The target is a DUF192 domain-containing protein from a Latescibacteria bacterium: MSVHNKTRGTMLAKHLLTLNSNTYSTLRSLNRAGIPKNCALWIAPCRAIYTVGLKKTVDIAFLNRHGRVVSLYRNFPPDCIADSASGAVSAVELPPDALSESDTDVGDTIELDPT

The starting binder is a 76-residue miniprotein: DEEEYLVIRFLKKDLDKLIELVKKNRPEILESLKEVVKEIEEEEDEEDSLYLFIYSSKTKKIIGRIGKKPDIYIFQ

In silico complex, binder last:
Amino acid sequence: MSVHNKTRGTMLAKHLLTLNSNTYSTLRSLNRAGIPKNCALWIAPCRAIYTVGLKKTVDIAFLNRHGRVVSLYRNFPPDCIADSASGAVSAVELPPDALSESDTDVGDTIELDPT
Amino acid sequence: DEEEYLVIRFLKKDLDKLIELVKKNRPEILESLKEVVKEIEEEEDEEDSLYLFIYSSKTKKIIGRIGKKPDIYIFQ
């Protein structure tokens, strides 16, 4: 499953990671090593992300129920809180610079593509 | 009265940092957080153990968590 910016016609990630069974070891690895290039971590439900204990910066996009970006943070630092604008129901965490490299901005529509 | 879900992710060793961030930015969740912190401090796991909590602003409770010892499952 990949993650696309439908508005810009760009790819955000080739591989989607989610919180499910086996999430503990996945989250622990992501905290230490950061999100791998071409991967995204989708967190739902989510309106705020705490980066306490992260080792690297992260890009964050908060999405509403229609998949539209309502807030984003580029190179968000560890040990902080990223809050979203009203209407956010999920978040996508990405490697640093992924938002800039995909030309992603507030108002863009993000889609999950099974292919 | 808009419902919010906060995902609070941290390492056990960083509990003091987490508490300070919550006191400064979201003091309303502090009481619920302290209850769970007490449980975490009693766990026999490593200091680099990862915890994740889901807090509901509507119910004002921790409605789920993910840790080395699973207590509540919240993602389906």

The site on the target includes strand residues Ala48 to Tyr50 and Asp79 to Ile81, loop residues such as Arg47 and Val52, and a helical stretch from Tyr24 to Arg32. Every structure here is computed, and every binding outcome is inferred from those structures without measurement. The starting binder, which the model cannot place with confidence, is the first baseline.

Leucine 6 to histidine, together with proline 70 to glycine, is predicted to improve binding greatly. The binder now has a defined pose, with His6, in its first strand, resting on the target's Ala48 and Tyr50 and hydrogen bonding to the tyrosine. Gly70, in a loop, only grazes the target. The new polar bond or a freer loop could be responsible, and both mutations enter the baseline.

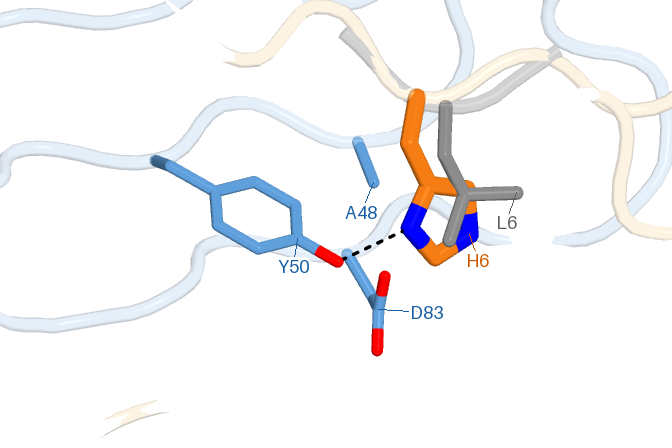
Leucine 6 to histidine near target Ala48, Tyr50 and Asp83, with the old side chain gray, the new one orange and target residues blue. Dashes in these pictures mark polar contacts in a single prediction; the text follows the consensus of the predictions, so the two can differ.

The mutant combining lysine 13 to glutamine with leucine 21 to lysine scores far below the baseline. The loop mutation at 13 removes a like charge near the target's Lys55, which ought to help. Leu21, however, lies in the binder's first helix against target Asp79, Cys80 and Ile81. Lysine shifts toward Val52, keeps Ile81 and bonds to the Asp79 backbone, perhaps a poor trade for nonpolar packing.

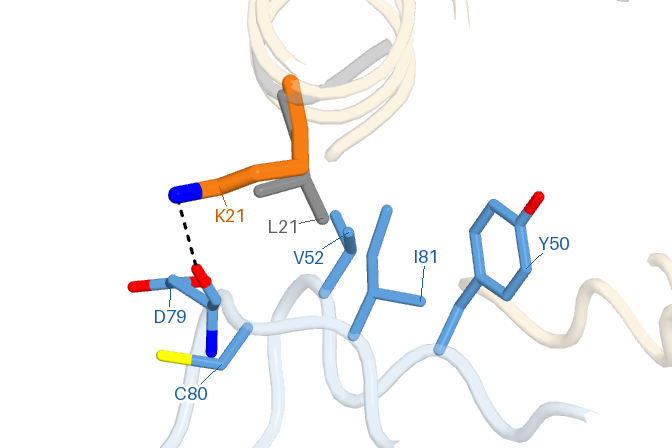
Leucine 21 to lysine beside target Tyr50, Val52, Asp79, Cys80 and Ile81.

With glutamate 4 to lysine and leucine 21 to phenylalanine, the binder is less likely to bind, by the model. Loop position 4 gives up a salt bridge to target Arg47 and sets a positive charge against it. Phe21 keeps leucine's partners and adds target Val52, while binder Phe10 loses that residue. Either charge or crowding could be at fault.

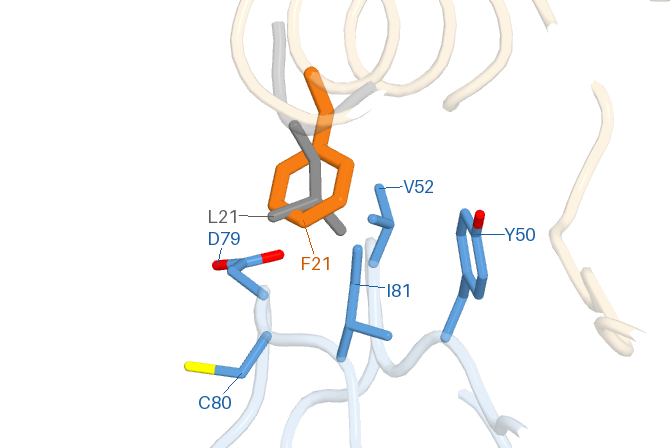
Leucine 21 to phenylalanine beside target Tyr50, Val52, Asp79, Cys80 and Ile81.

Leucine 50 to valine is predicted to be strongly deleterious. From the binder's second strand, leucine touches Tyr24, Leu27, Arg28 and Asn31 on the target helix. Valine keeps the backbone bond to Tyr24 but packs only against Leu27 and Arg28, and binder Arg9 loses its hold on Asn31. The shorter side chain seems to fit this surface less well.

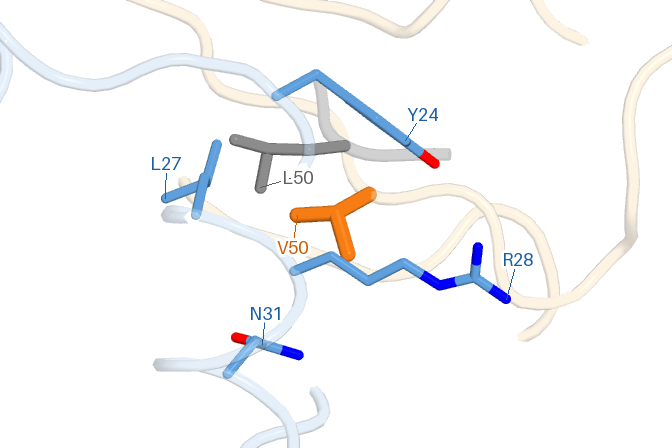
Leucine 50 to valine against target Tyr24, Leu27, Arg28 and Asn31.

Leucine 18 to alanine is predicted to impair binding. This helix position covers the target's Tyr50 and Val52, whereas alanine reaches only Val52 and probably buries less nonpolar surface.

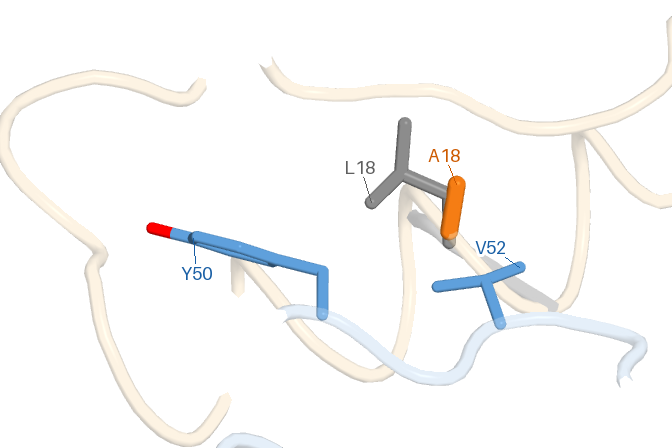
Leucine 18 to alanine near target Tyr50 and Val52.

Glutamate 4 to tyrosine, paired with leucine 18 to methionine, scores above the baseline. Tyr4 still lies against target Arg47 and hydrogen bonds to Asp83, while binder Glu2 takes over the Arg47 salt bridge. Met18 touches Val52 but no longer Tyr50, and binder Val7 gains a backbone bond to that target tyrosine. The credit cannot be divided, and both mutations are kept.

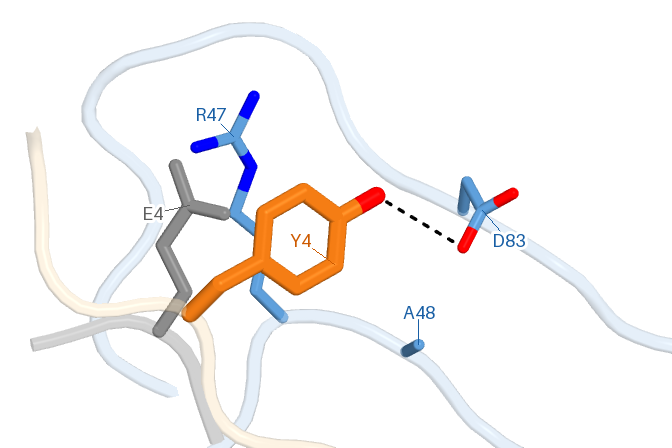
Glutamate 4 to tyrosine beside target Arg47, Ala48 and Asp83.

Changing the new methionine 18 to alanine makes binding less likely, by the model. Contact with target Val52 survives, but the binder's Glu2, Tyr4 and Tyr5 lose their bonds to Arg47, Asp83 and Ala48, respectively. Alanine has now fallen short of both leucine and methionine, which suggests that bulk here helps seat the binder.

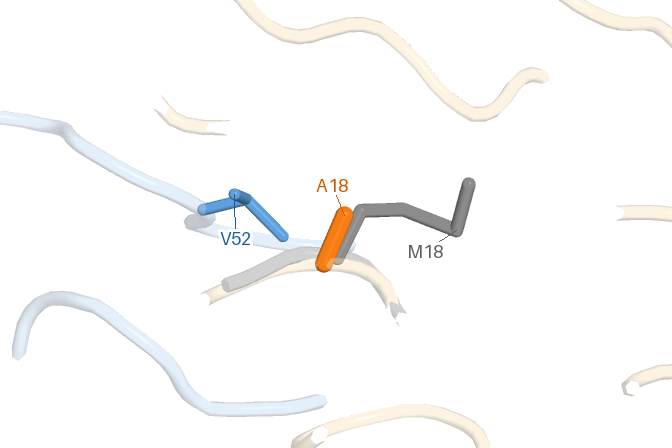
Methionine 18 to alanine near target Val52.

Valine 22 to alanine with isoleucine 63 to valine is predicted to be deleterious. Helix residue 22 stops touching target Tyr50, and position 63, in the third strand, loses a marginal contact with Pro45. Binder Met18 and Ile29 move against Tyr50, apparently without making up the loss, and Val7's backbone bond to it disappears.

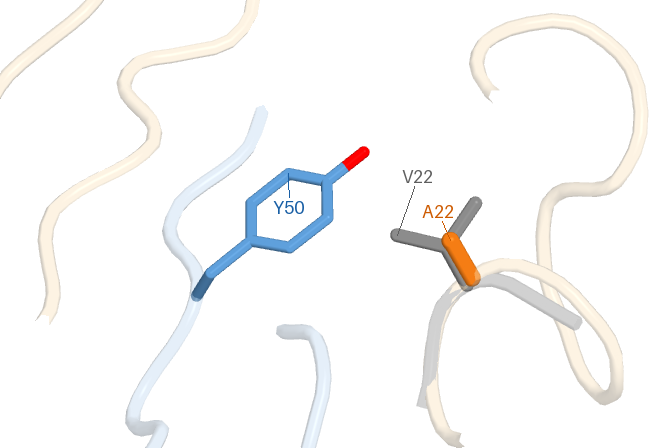
Valine 22 to alanine near target Tyr50.

The next mutant, tyrosine 5 to threonine plus arginine 26 to histidine, scores below the baseline. Thr5 preserves the strand's backbone bonds to target Arg47 and Ala48 and adds side-chain bonds to the target backbone. In the loop, His26 loses arginine's salt bridge to Asp83 and its packing on Ile81. That looks the likelier cost, though the two mutations are not separated.

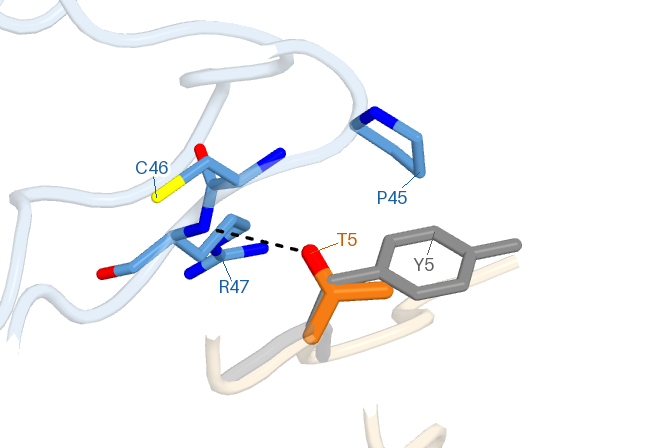
Tyrosine 5 to threonine beside target Pro45, Cys46 and Arg47.

Arginine 9 to tryptophan is predicted to impair binding. From the first strand, arginine hydrogen bonds to target Asn31 and forms a salt bridge with Glu93. Tryptophan keeps an Asn31 bond and gains Leu27 and Ile43, but cannot pair with the acid, and bonds from binder Glu2, Tyr4 and Val7 lapse. Charge appears to matter more here than added nonpolar contact.

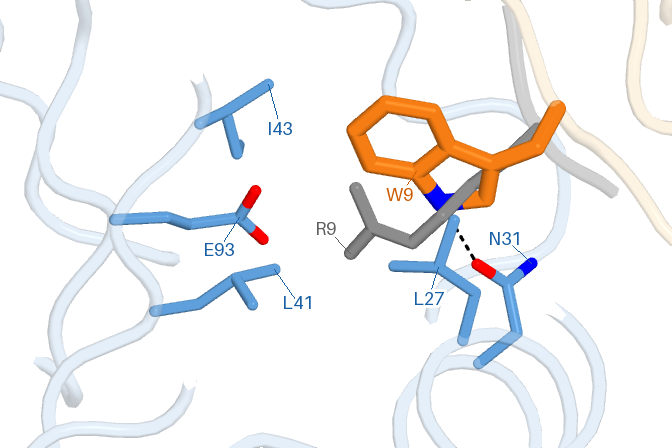
Arginine 9 to tryptophan among target Leu27, Asn31, Leu41, Ile43 and Glu93.

Leucine 50 to valine, this time with glycine 67 to tyrosine, yields a mutant less likely to bind, by the model. Val50 again misses target Asn31, though it now packs on Tyr24. Loop residue 67 only brushes Tyr24, as glycine or as tyrosine, so the ring offers little evident compensation.

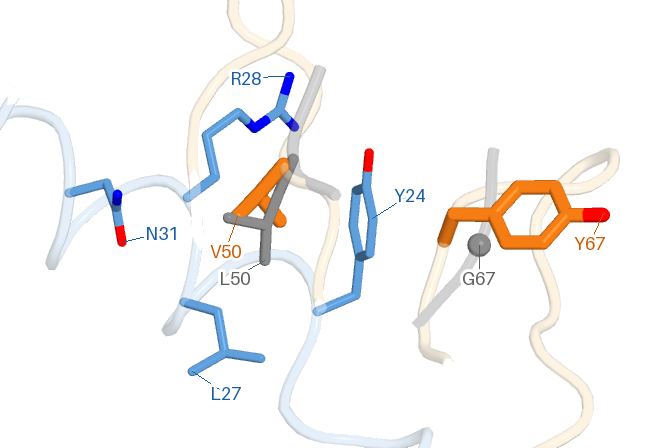
Leucine 50 to valine and glycine 67 to tyrosine, with target Tyr24, Leu27, Arg28 and Asn31.

Histidine 6 to phenylalanine, with glycine 70 back to proline, is predicted to impair binding severely. Phe6 packs on target Ala48 and Tyr50 but has no polar atom in its ring to bond with the tyrosine, and neighbouring Tyr5 and Val7 lose backbone bonds to those same target residues. Pro70 has no lasting contact, although its rigidity may contribute.

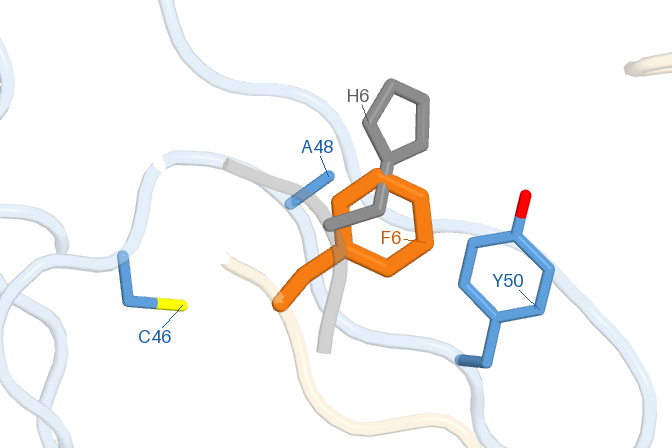
Histidine 6 to phenylalanine beside target Cys46, Ala48 and Tyr50.

Arginine 9 to isoleucine combined with glycine 70 to serine scores below the baseline. Ile9 loses both the hydrogen bond to target Asn31 and the Glu93 salt bridge, and only skims the surface, while Ser70 stays clear of the target. The result is consistent with position 9 needing arginine's reach and charge.

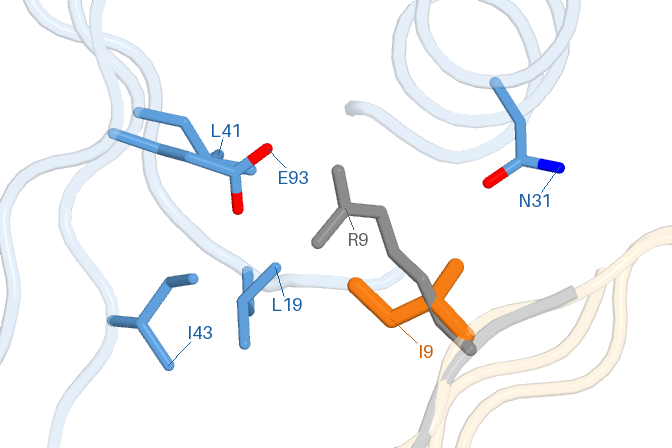
Arginine 9 to isoleucine among target Leu19, Asn31, Leu41, Ile43 and Glu93.

Phenylalanine 10 to tryptophan and isoleucine 72 to leucine are together predicted to be strongly deleterious. In the first strand, the larger ring loosens its contact with target Val52, and loop residue 72 loses its faint touch on Leu19 and Thr23. Bonds from binder Glu2, Tyr4 and Val7 also vanish, suggesting a disturbed fit along the strand.

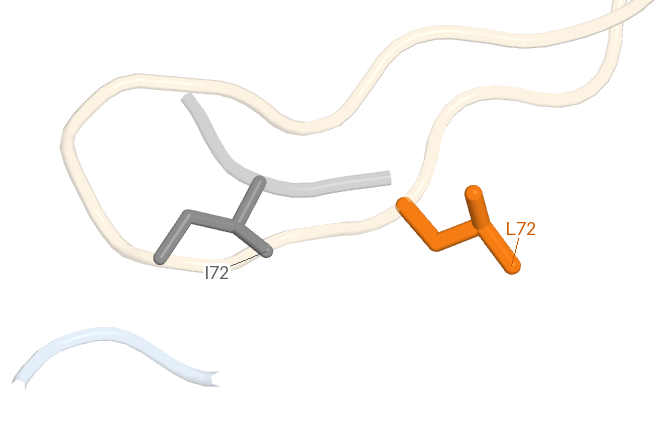
Isoleucine 72 to leucine, with the old binder laid onto the new pose and no target residue close enough to draw.

Glutamate 3 to aspartate is predicted to be beneficial. Neither side chain at this loop position holds a contact with the target, and the only gain is distant, between binder Ile66 and target Leu19. The contacts do not explain the result. Asp3 joins the baseline.

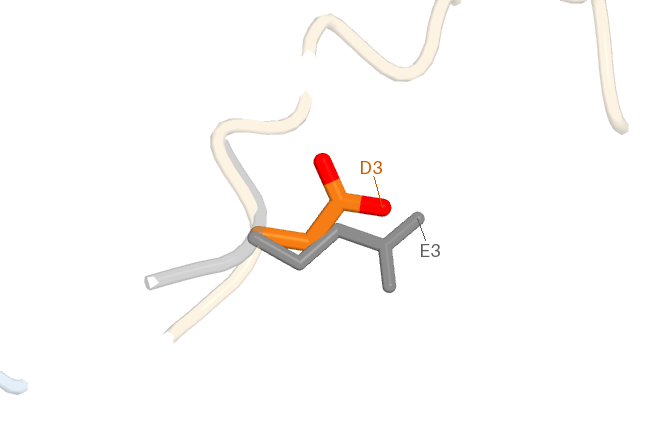
Glutamate 3 to aspartate, with no target residue close enough to draw.

A mutant carrying glutamate 2 to tyrosine and glycine 70 to glutamine is less likely to bind, by the model. Glu2 ties the binder's N-terminal loop to the target through a salt bridge with Arg47 and hydrogen bonds to Ser86 and the Gly87 backbone. Tyrosine keeps none of these. Position 70 is out of contact before and after, so the lost carboxylate is the more plausible cause.

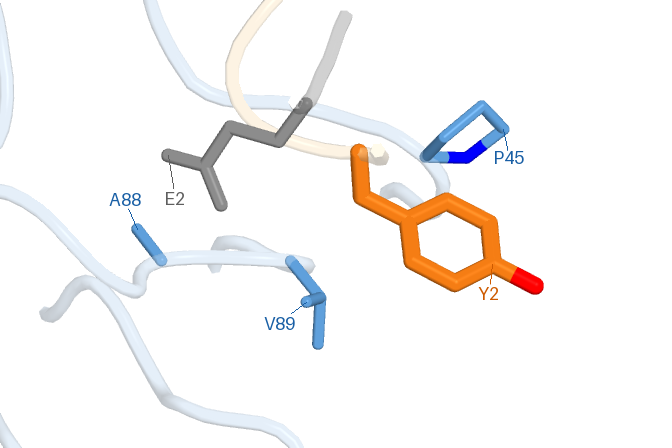
Glutamate 2 to tyrosine, with the old binder laid onto the new pose, near target Pro45, Ala88 and Val89.

Valine 22 to methionine with arginine 26 to lysine scores far below the baseline. Met22 still touches target Tyr50, and Lys26 keeps the Asp83 salt bridge and adds Ile81, so their own contacts do not account for the drop. Binder Val7 loses its backbone bond to Tyr50 and Leu21 its packing there, which may reflect crowding around the ring.

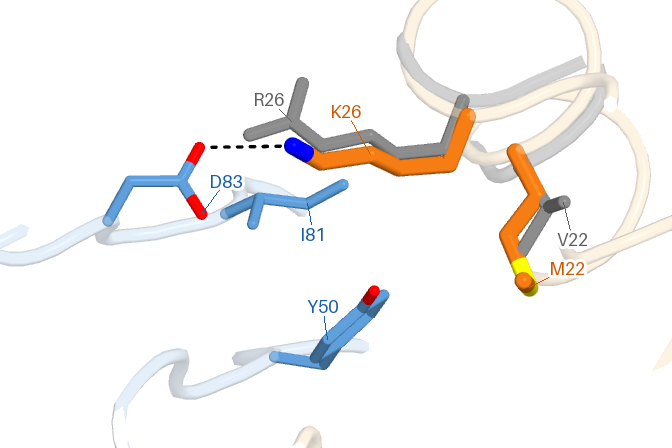
Valine 22 to methionine and arginine 26 to lysine beside target Tyr50, Ile81 and Asp83.

Leucine 21 to phenylalanine, on its own, is predicted to impair binding greatly. The ring retains target Tyr50, Asp79, Cys80 and Ile81 and extends to Val52. As before, binder Phe10 loses Val52 and Arg9 loses contact with Asn31. The extra bulk seems to gain local contact at the expense of the first strand.

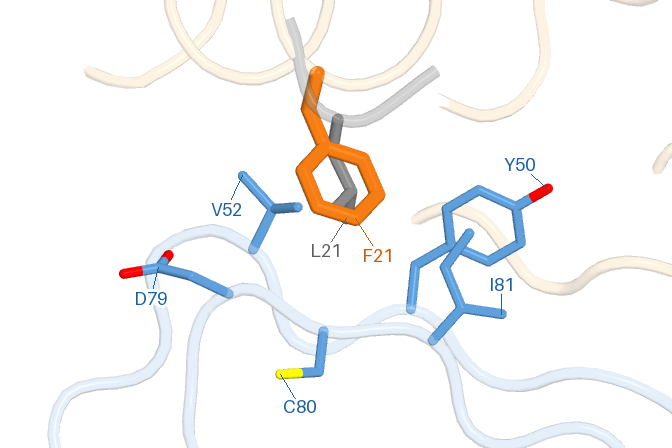
Leucine 21 to phenylalanine among target Tyr50, Val52, Asp79, Cys80 and Ile81.

Histidine 6 to glutamate leaves the binder far less likely to bind, by the model. Glutamate still hydrogen bonds to target Tyr50 but brings a negative charge close to Asp83, and binder Tyr4 and Tyr5 lose their bonds to Asp83 and Ala48. Repulsion is a likely cause, and the Tyr50 bond alone appears insufficient.

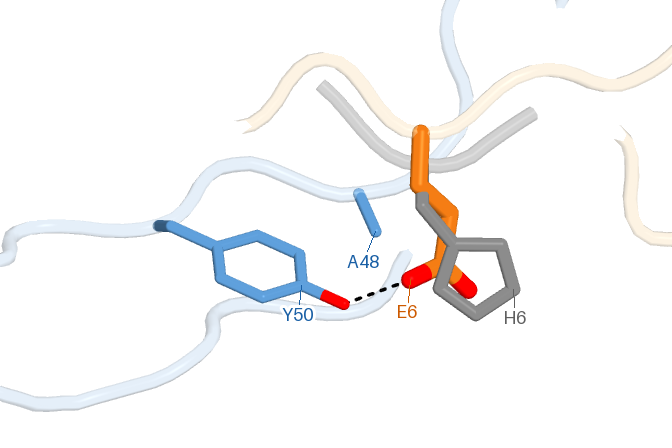
Histidine 6 to glutamate beside target Ala48 and Tyr50.

The best design carries Asp3, Tyr4, His6, Met18 and Gly70, scores far above the start and has a confidently predicted interface: DEDYYHVIRFLKKDLDKMIELVKKNRPEILESLKEVVKEIEEEEDEEDSLYLFIYSSKTKKIIGRIGKKGDIYIFQ

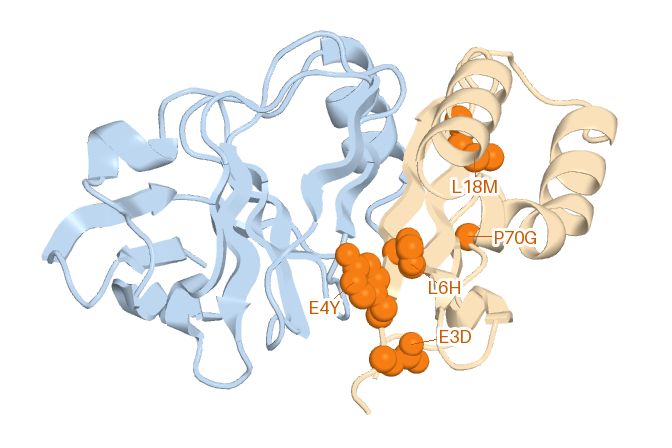
The final complex, with the target pale blue, the binder pale orange and the side chains that differ from the start as orange spheres.

The predictions favor a binder whose first strand pairs, through the backbone of residues 5 and 7, with target Arg47, Ala48 and Tyr50. Along this edge they favor an acid at binder position 2 for Arg47, tyrosine at 4 for Arg47 and Asp83, histidine at 6 for Tyr50, and arginine at 9 for Asn31 and Glu93. Arg26 supplies a further salt bridge to Asp83.

Nonpolar side chains of the right size complete the modelled interface. Binder Phe10 and a long residue at 18 cover target Val52, Val22 meets Tyr50, Leu21 spans Tyr50 and Asp79 to Ile81, and Leu50 rests on the target helix. Single mutations argue against an acid at 6, tryptophan at 9, alanine at 18, phenylalanine at 21 and valine at 50. The preferences at 2, 4, 10, 22, 26 and 70 are less certain, because those positions change only in pairs.